The target is a protein annotated as Pathogenicity locus, from unclassified Methanomassiliicoccales, possibly a single domain of it: MLPTMEQDERESALKELRTIPIVGEKVAEPLYMLGIRSVKELIGRSPEDMYGELRTMKGYYVEPCILNQLKVAVSMAAKMK

The starting binder is a nanobody (VHH): QVQLVESGGGLVQAGGSLRLSCAASGRTFSDNNMGWFRQAPGKEREFVAVVSWDGSETDYAHSVKGRFTISRDNAKNTVYLQMNSLKPEDTAVYYCAVLIRLGPFFSKAYWGQGTQVTVSS

Predicted starting complex, target first:
Amino acid sequence: MLPTMEQDERESALKELRTIPIVGEKVAEPLYMLGIRSVKELIGRSPEDMYGELRTMKGYYVEPCILNQLKVAVSMAAKMK
Amino acid sequence: QVQLVESGGGLVQAGGSLRLSCAASGRTFSDNNMGWFRQAPGKEREFVAVVSWDGSETDYAHSVKGRFTISRDNAKNTVYLQMNSLKPEDTAVYYCAVLIRLGPFFSKAYWGQGTQVTVSS
């Protein structure tokens, strides 16, 4: 019973995103939903724009506190190069 | 695969009370947190209350704390919102939701169609 390729890709991306120091466990799922699949893809993104995009997703609920976590995530991603 | 049907809305005078019910179908009710949200005309949908899957934990928006009580009856697949001391600013469409936690601040949400609550002064 092999997982689907989409689930393998999802779990691999989430595993990497969770490695972001301090906030990885908190932001991995939101980042994945934004289409981000690796820490490298987070470099240069605007936390405010990402939060705004998340709030437009009708099938999801995101708490305002996530904005600060996204700010930390972008900062940490730039340092992980 | 989840259907949520809200009921109990209506017109009430300020200071009055209403009890909203949300009947859910499918297996996902008893495995998941349930919440109430509301949306007033021209405003974004806002969080009102949440109850954990086993009923052991609840949380509320500051604006309703002490006046509203969320509860659930897993045997009936139903979540309730008891609204006391209603104010005109509580006027909104109230939505029941199944919340599947994806992270500390992020959930997948399945919404009901909503029930109107109107509080007259």

The site on the target combines helical residues (K26, E29, P30, M33, C65, I66 and Q69) with a short strand, Y60 to V62, flanked by loop residues G59 and E63. The binder meets it mainly through CDR3, whose backbone hydrogen-bonds to the target's G59, Y61 and E63, while the binder's framework residues F37 and F47 rest on Y61. Numbering is sequential along each chain and follows no antibody scheme.

All structures and effects here come from computation, and none has been measured in an experiment. Each step is compared with the baseline, the best design so far. Mutated residues always belong to the binder, and the partners they touch belong to the target.

Step 1 is L102F/P104A/F105W, in CDR3. L102 lies against E29 and Y60, and P104 against K26. F105 covers E63, C65, I66 and Q69 and makes a backbone hydrogen bond to E63. The predicted effect is strongly negative, with no reliable pose. Enlarging two side chains while removing a rigid proline may disturb the loop's shape.

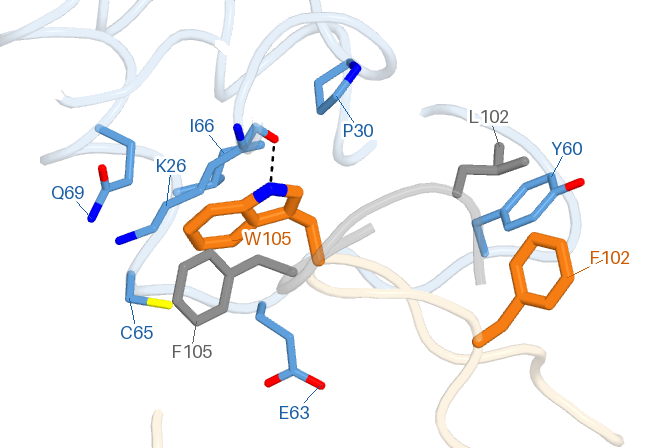
F105W and L102F near target K26, Y60, E63 and I66, with old side chains gray, new ones orange and target residues blue. Each close-up shows one of several predicted models, with close polar atoms joined by dashes; a bond that most other predictions lack is treated as absent in the text.

Step 2, F105L/S107R/A109V, changes the residues whose backbones bond to E63, Y61 and G59, respectively; A109 also touches Y60. Predicted binding is essentially unchanged, and the baseline stays. All these bonds survive. L105 trades Q69 for K26, and R107 and V109 add packing on Y61, but the binder's L102 leaves E29 and its W111 loses a hydrogen bond to K58. Gains and losses may cancel.

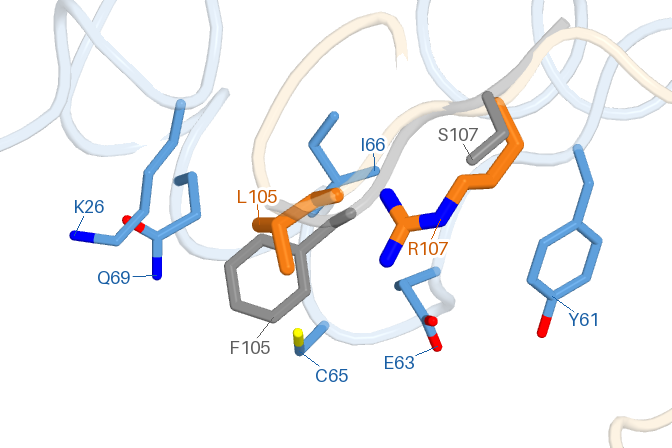
F105L and S107R with target K26, Y61, E63 and I66.

Step 3, L102I/F105G/F106L, alters L102, on E29 and Y60, and removes two rings: F105, over the patch around I66, and F106, among E29, P30, M33, L54, Y60 and V62. The variant outperforms in silico and becomes the baseline. I102 keeps only Y60, G105 keeps the bond to E63, and L106 holds E29, P30, M33 and Y60. A salt bridge from the binder's E44 to R55 disappears. Since contacts shrink, the gain may come from a less crowded loop.

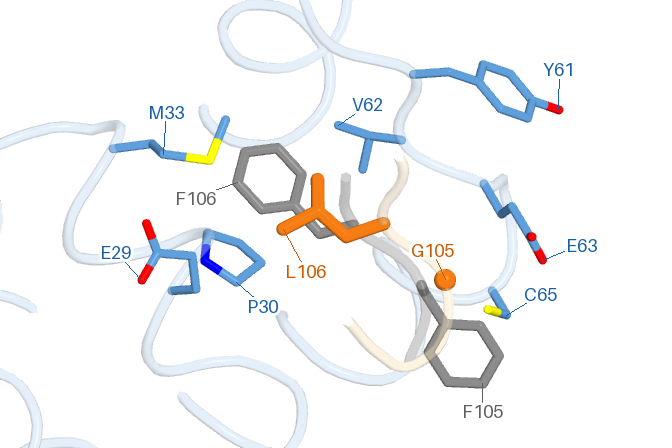
F106L and F105G with target E29, P30, M33 and E63.

Step 4 is G105Y/K108Y/A109H. G105 offers only its backbone to E63, K108 grazes G59 and Y60, and A109 bonds to G59 beside Y60. Predicted binding is sharply reduced, and the binder finds no dependable placement. Three new rings may be more than this stretch can accommodate.

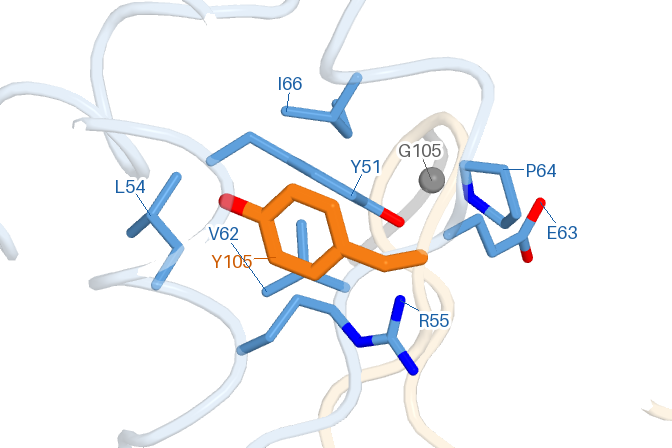
G105Y, overlaid on the earlier pose, with target V62, E63, P64 and I66.

In step 5, I102L/G103A/A109L, I102 sits on Y60, G103 has no steady partner, and A109 still meets G59 and Y60. The change is predicted to strengthen binding and is carried forward. The restored L102 stays on Y60, and A103 brushes K26, E29 and P30. L109 keeps the backbone bond and spreads across G59, Y60 and Y61. Burying more of these tyrosines is a plausible source of the gain, though the mutations are not tested separately.

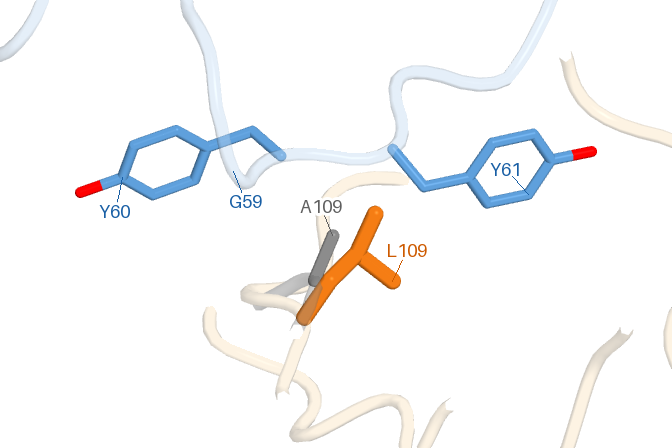
A109L with target G59, Y60 and Y61.

Step 6 makes P104E/L106Y/S107N. P104 leans on K26, L106 nestles among P30, M33 and Y60, and S107 pairs with the backbone of Y61. This is expected to hurt badly, and no convincing pose emerges. Glutamate could in principle attract K26, but losing the proline and bringing a hydroxyl into a largely nonpolar pocket may cost more.

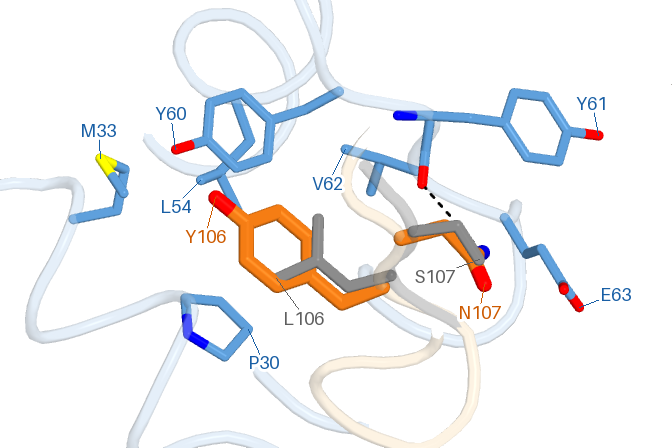
L106Y and S107N with target P30, M33, Y60 and Y61.

Step 7, W53K/S56G/I100V, changes two CDR2 residues and one in CDR3, none in steady contact with the target. Predicted binding is improved, and this becomes the baseline. The new residues make no steady contact either, so the interface does not explain the result. An indirect effect on loop shape is possible.

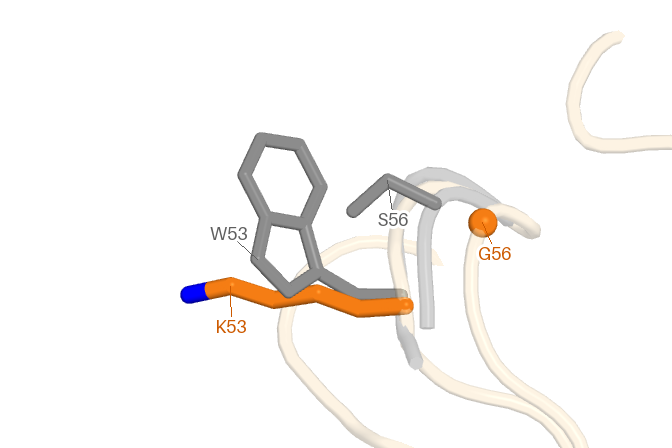
W53K and S56G, with no target residue close enough to draw.

Step 8 is D59G/G105R/L109N. The binder's D59, in CDR2, skims Y61, G105 bonds to E63, and L109 covers the target's G59, Y60 and Y61. The variant underperforms by a wide margin in silico and cannot be placed with confidence. Arginine's potential attraction to E63 does not rescue it, and polar asparagine is probably a poor cover for the tyrosines.

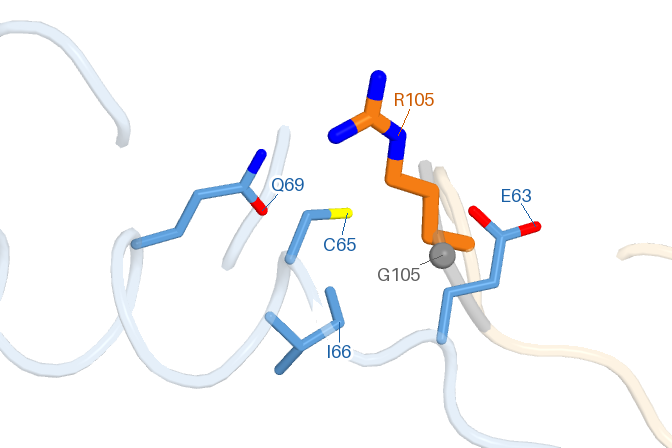
G105R with target E63, C65, I66 and Q69.

Step 9, L106K/S107V/L109M, replaces the leucine in the pocket of E29, P30, M33 and Y60, the serine bonded to Y61, and the leucine over G59 to Y61. The predicted effect is very negative, leaving the pose uncertain. Although E29 is nearby, lysine may have to bury its charge among nonpolar groups, which means giving up favorable contact with water.

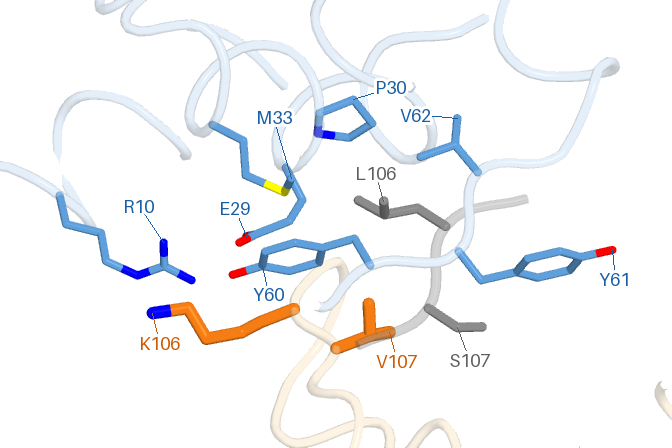
L106K and S107V, overlaid on the earlier pose, with target E29, P30, M33 and Y61.

Step 10 is A103R/G105F/L109F. A103 lightly touches K26, E29 and P30, G105 bonds to E63, and L109 lies along the target strand. These mutations are predicted to weaken binding greatly, and no clear pose remains. The starting design accommodates F105, so the trouble probably lies with the other mutations or with their combined bulk.

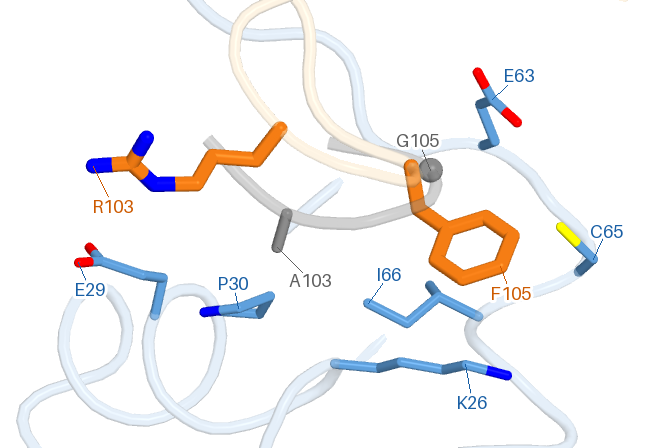
G105F and A103R with target K26, E29, E63 and I66.

Step 11, A103E/P104K/L106D, puts charges where A103 grazes the helix, P104 meets K26 and L106 fills the pocket. Predicted binding falls steeply, with no settled pose. Like charges could be responsible, since the acids would lie near E29 and the lysine near K26. Aspartate also gives up leucine's nonpolar surface.

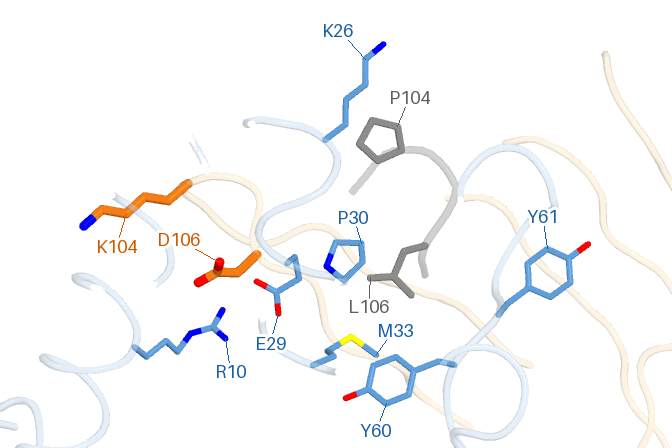
L106D and P104K, overlaid on the earlier pose, with target K26, E29, P30 and M33.

Step 12, P104L/G105S/L106N, rewrites neighbors that contact K26, E63 and the pocket, respectively. It is expected to hurt severely, and the model offers no trustworthy pose. Asparagine is close to leucine in size but polar, so filling space may not suffice at 106. Replacing the proline and glycine together could also reshape the turn.

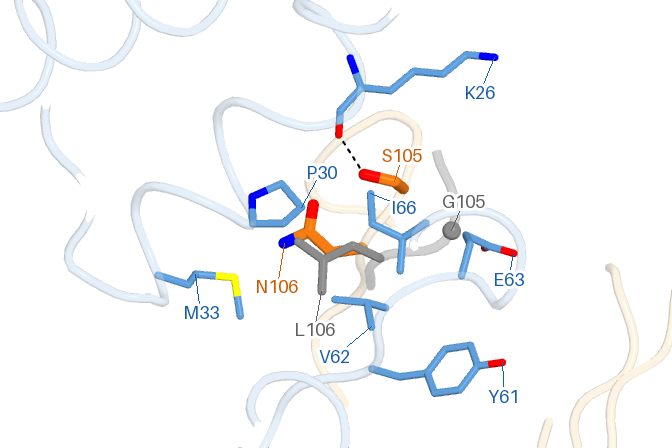
L106N and G105S with target P30, M33, E63 and I66.

In step 13, L102I/P104L/S107E, the outgoing L102 touches E29 and Y60, P104 touches K26, and S107 bonds to Y61. Predicted binding is much reduced. I102 retains Y60, while L104 only skims K26 and I66. E107 preserves the backbone bond but brings its negative charge close to E63. Repulsion and looser packing are both likely contributors, as the same isoleucine is tolerated in step 3.

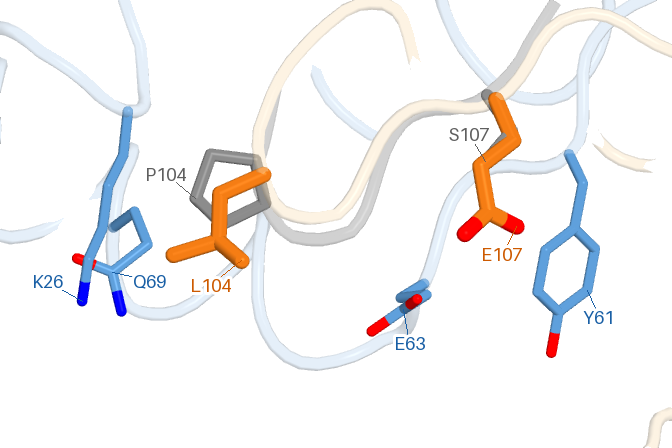
S107E and P104L with target K26, Y61, E63 and Q69.

Step 14 is L99W/P104V/L109Q. L99 rests on Y61, P104 on K26, and L109 on G59, Y60 and Y61. The design heavily underperforms in silico. W99 hardly reaches Y61, and V104 makes only glancing contact with K26, I66 and Q69. Q109 holds on to G59 but leaves both tyrosines, and the binder's F47 also loses Y61. Uncovering that ring probably accounts for part of the loss.

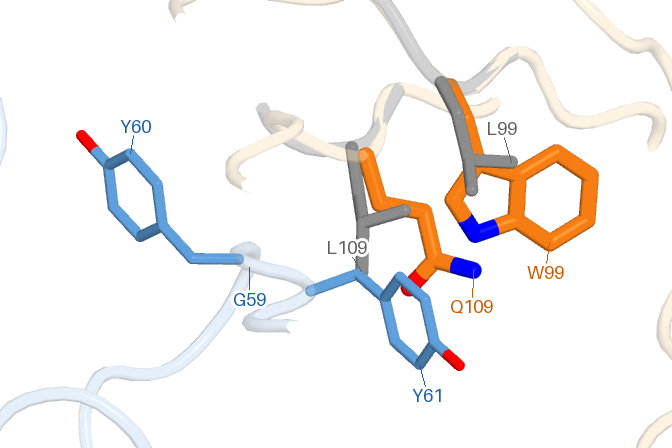
L109Q and L99W with target G59, Y60 and Y61.

Step 15, L102V/P104L/L106Y, changes L102 on E29 and Y60, P104 on K26, and L106 in the pocket. The predicted effect is markedly negative, and the binder has no well-defined position. As in step 6, tyrosine at 106 arrives with the loss of the proline, so their effects cannot be separated.

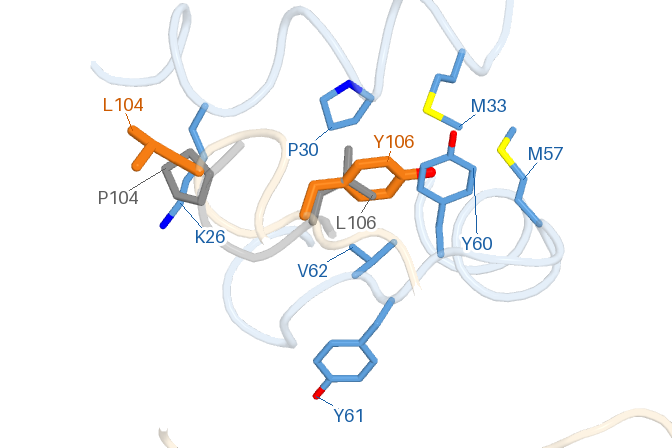
L106Y and P104L with target K26, P30, M33 and Y60.

Step 16 is D59L/S107F/K108V. The binder's D59 brushes Y61, S107 bonds to that residue's backbone, and K108 now lies against Y60. The set is predicted to weaken binding. L59 remains a marginal contact, V108 stays on Y60, and F107 keeps the bond while adding packing on Y61 and E63. However, the binder's L102 comes off Y60, suggesting that the added contact comes at the price of a shifted loop.

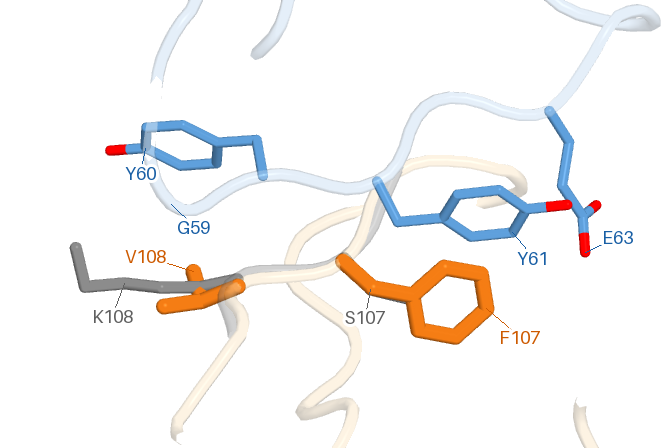
S107F and K108V with target Y60, Y61 and E63.

Step 17, L99R/P104A/L106E, replaces the side chains against Y61, K26 and the pocket, respectively. It is expected to hurt a great deal, and no credible pose is found. Two nonpolar contacts become charged, with the glutamate likely near E29, and the loop again loses its proline.

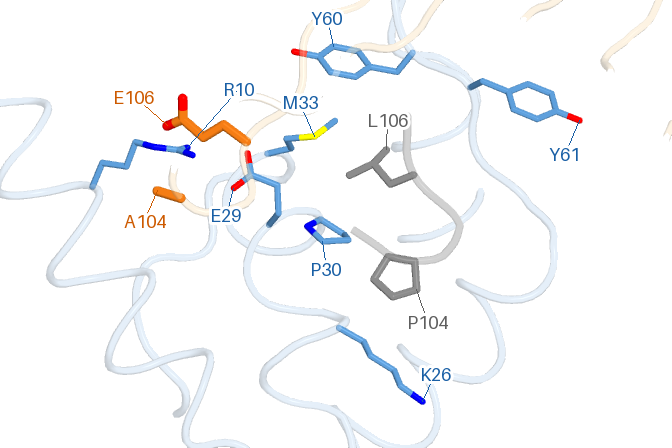
L106E and P104A, overlaid on the earlier pose, with target K26, E29, P30 and M33.

Step 18 is D59L/L106F/K108L. The binder's D59 sits at the fringe of Y61, L106 in the pocket, and K108 on Y60. Predicted binding is greatly reduced. F106 regains its original reach to L54 and V62, L108 stays on Y60, and L59 only grazes Y61. These contacts do not explain the drop, although the result agrees with step 3 in favoring the design with leucine at 106.

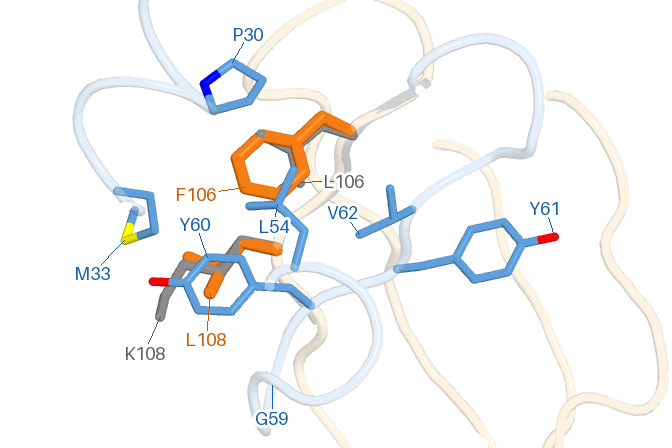
L106F and K108L with target P30, M33, L54, Y60 and V62.

Step 19, G105F/K108S/L109G, changes the glycine bonded to E63, the lysine on Y60 and the leucine across G59 to Y61. It underperforms badly in silico and yields no reliable pose. Shortening 108 and 109 probably strips packing from the tyrosines, and restoring F105 does not compensate.

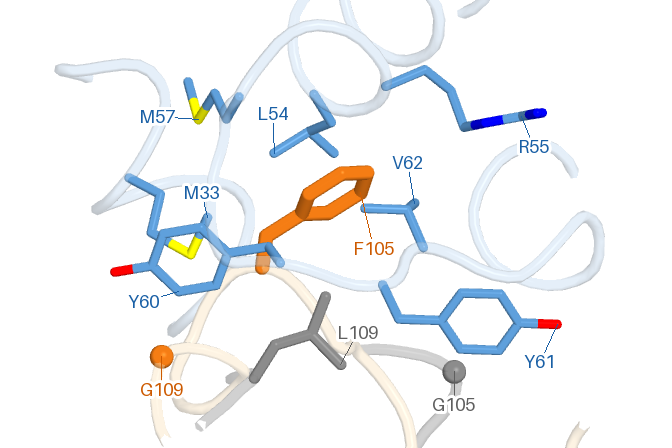
G105F and L109G, overlaid on the earlier pose, with target Y60, Y61 and V62.

The best design overall comes from step 7 and carries W53K/S56G/I100V/G103A/F105G/F106L/A109L relative to the start. Its predicted binding is far better than the starting design's, and its modelled interface is moderately confident.

Its sequence is: QVQLVESGGGLVQAGGSLRLSCAASGRTFSDNNMGWFRQAPGKEREFVAVVSKDGGETDYAHSVKGRFTISRDNAKNTVYLQMNSLKPEDTAVYYCAVLVRLAPGLSKLYWGQGTQVTVSS

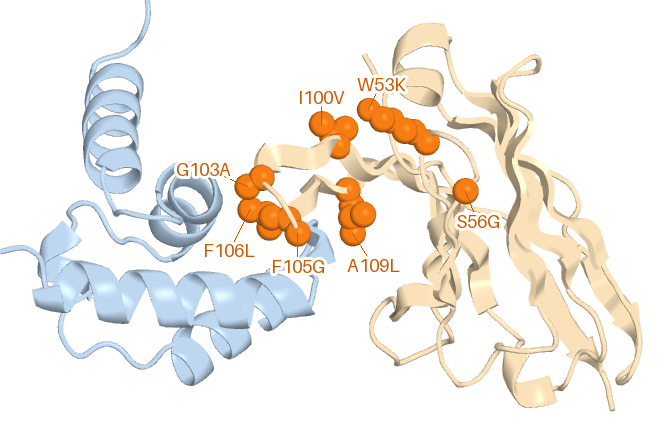
The final complex, with the target pale blue, the binder pale orange and side chains that differ from the start as orange spheres.

For this target, the predictions favor a CDR3 that runs along the exposed strand, with binder positions 105, 107 and 109 making backbone hydrogen bonds to the target's E63, Y61 and G59. Around that pairing they favor moderate nonpolar side chains. The binder's L106 fills the pocket of E29, P30, M33 and Y60, and its L109 covers both tyrosines. Its L102 and K108 add packing on Y60, its F47 and L99 on Y61, and its W111 on G59. The preferred turn has proline at 104, against the target's K26, and glycine at 105. Serine suffices at 107.

The predictions disfavor replacing P104, as every variant that does so fares far worse. They also argue against polar or charged residues at 106, polar residues or glycine at 109, an acid at 107 beside the target's E63, and several bulky additions at once. Because mutations always come in groups, these preferences are inferences, and they are firmest where different combinations point the same way.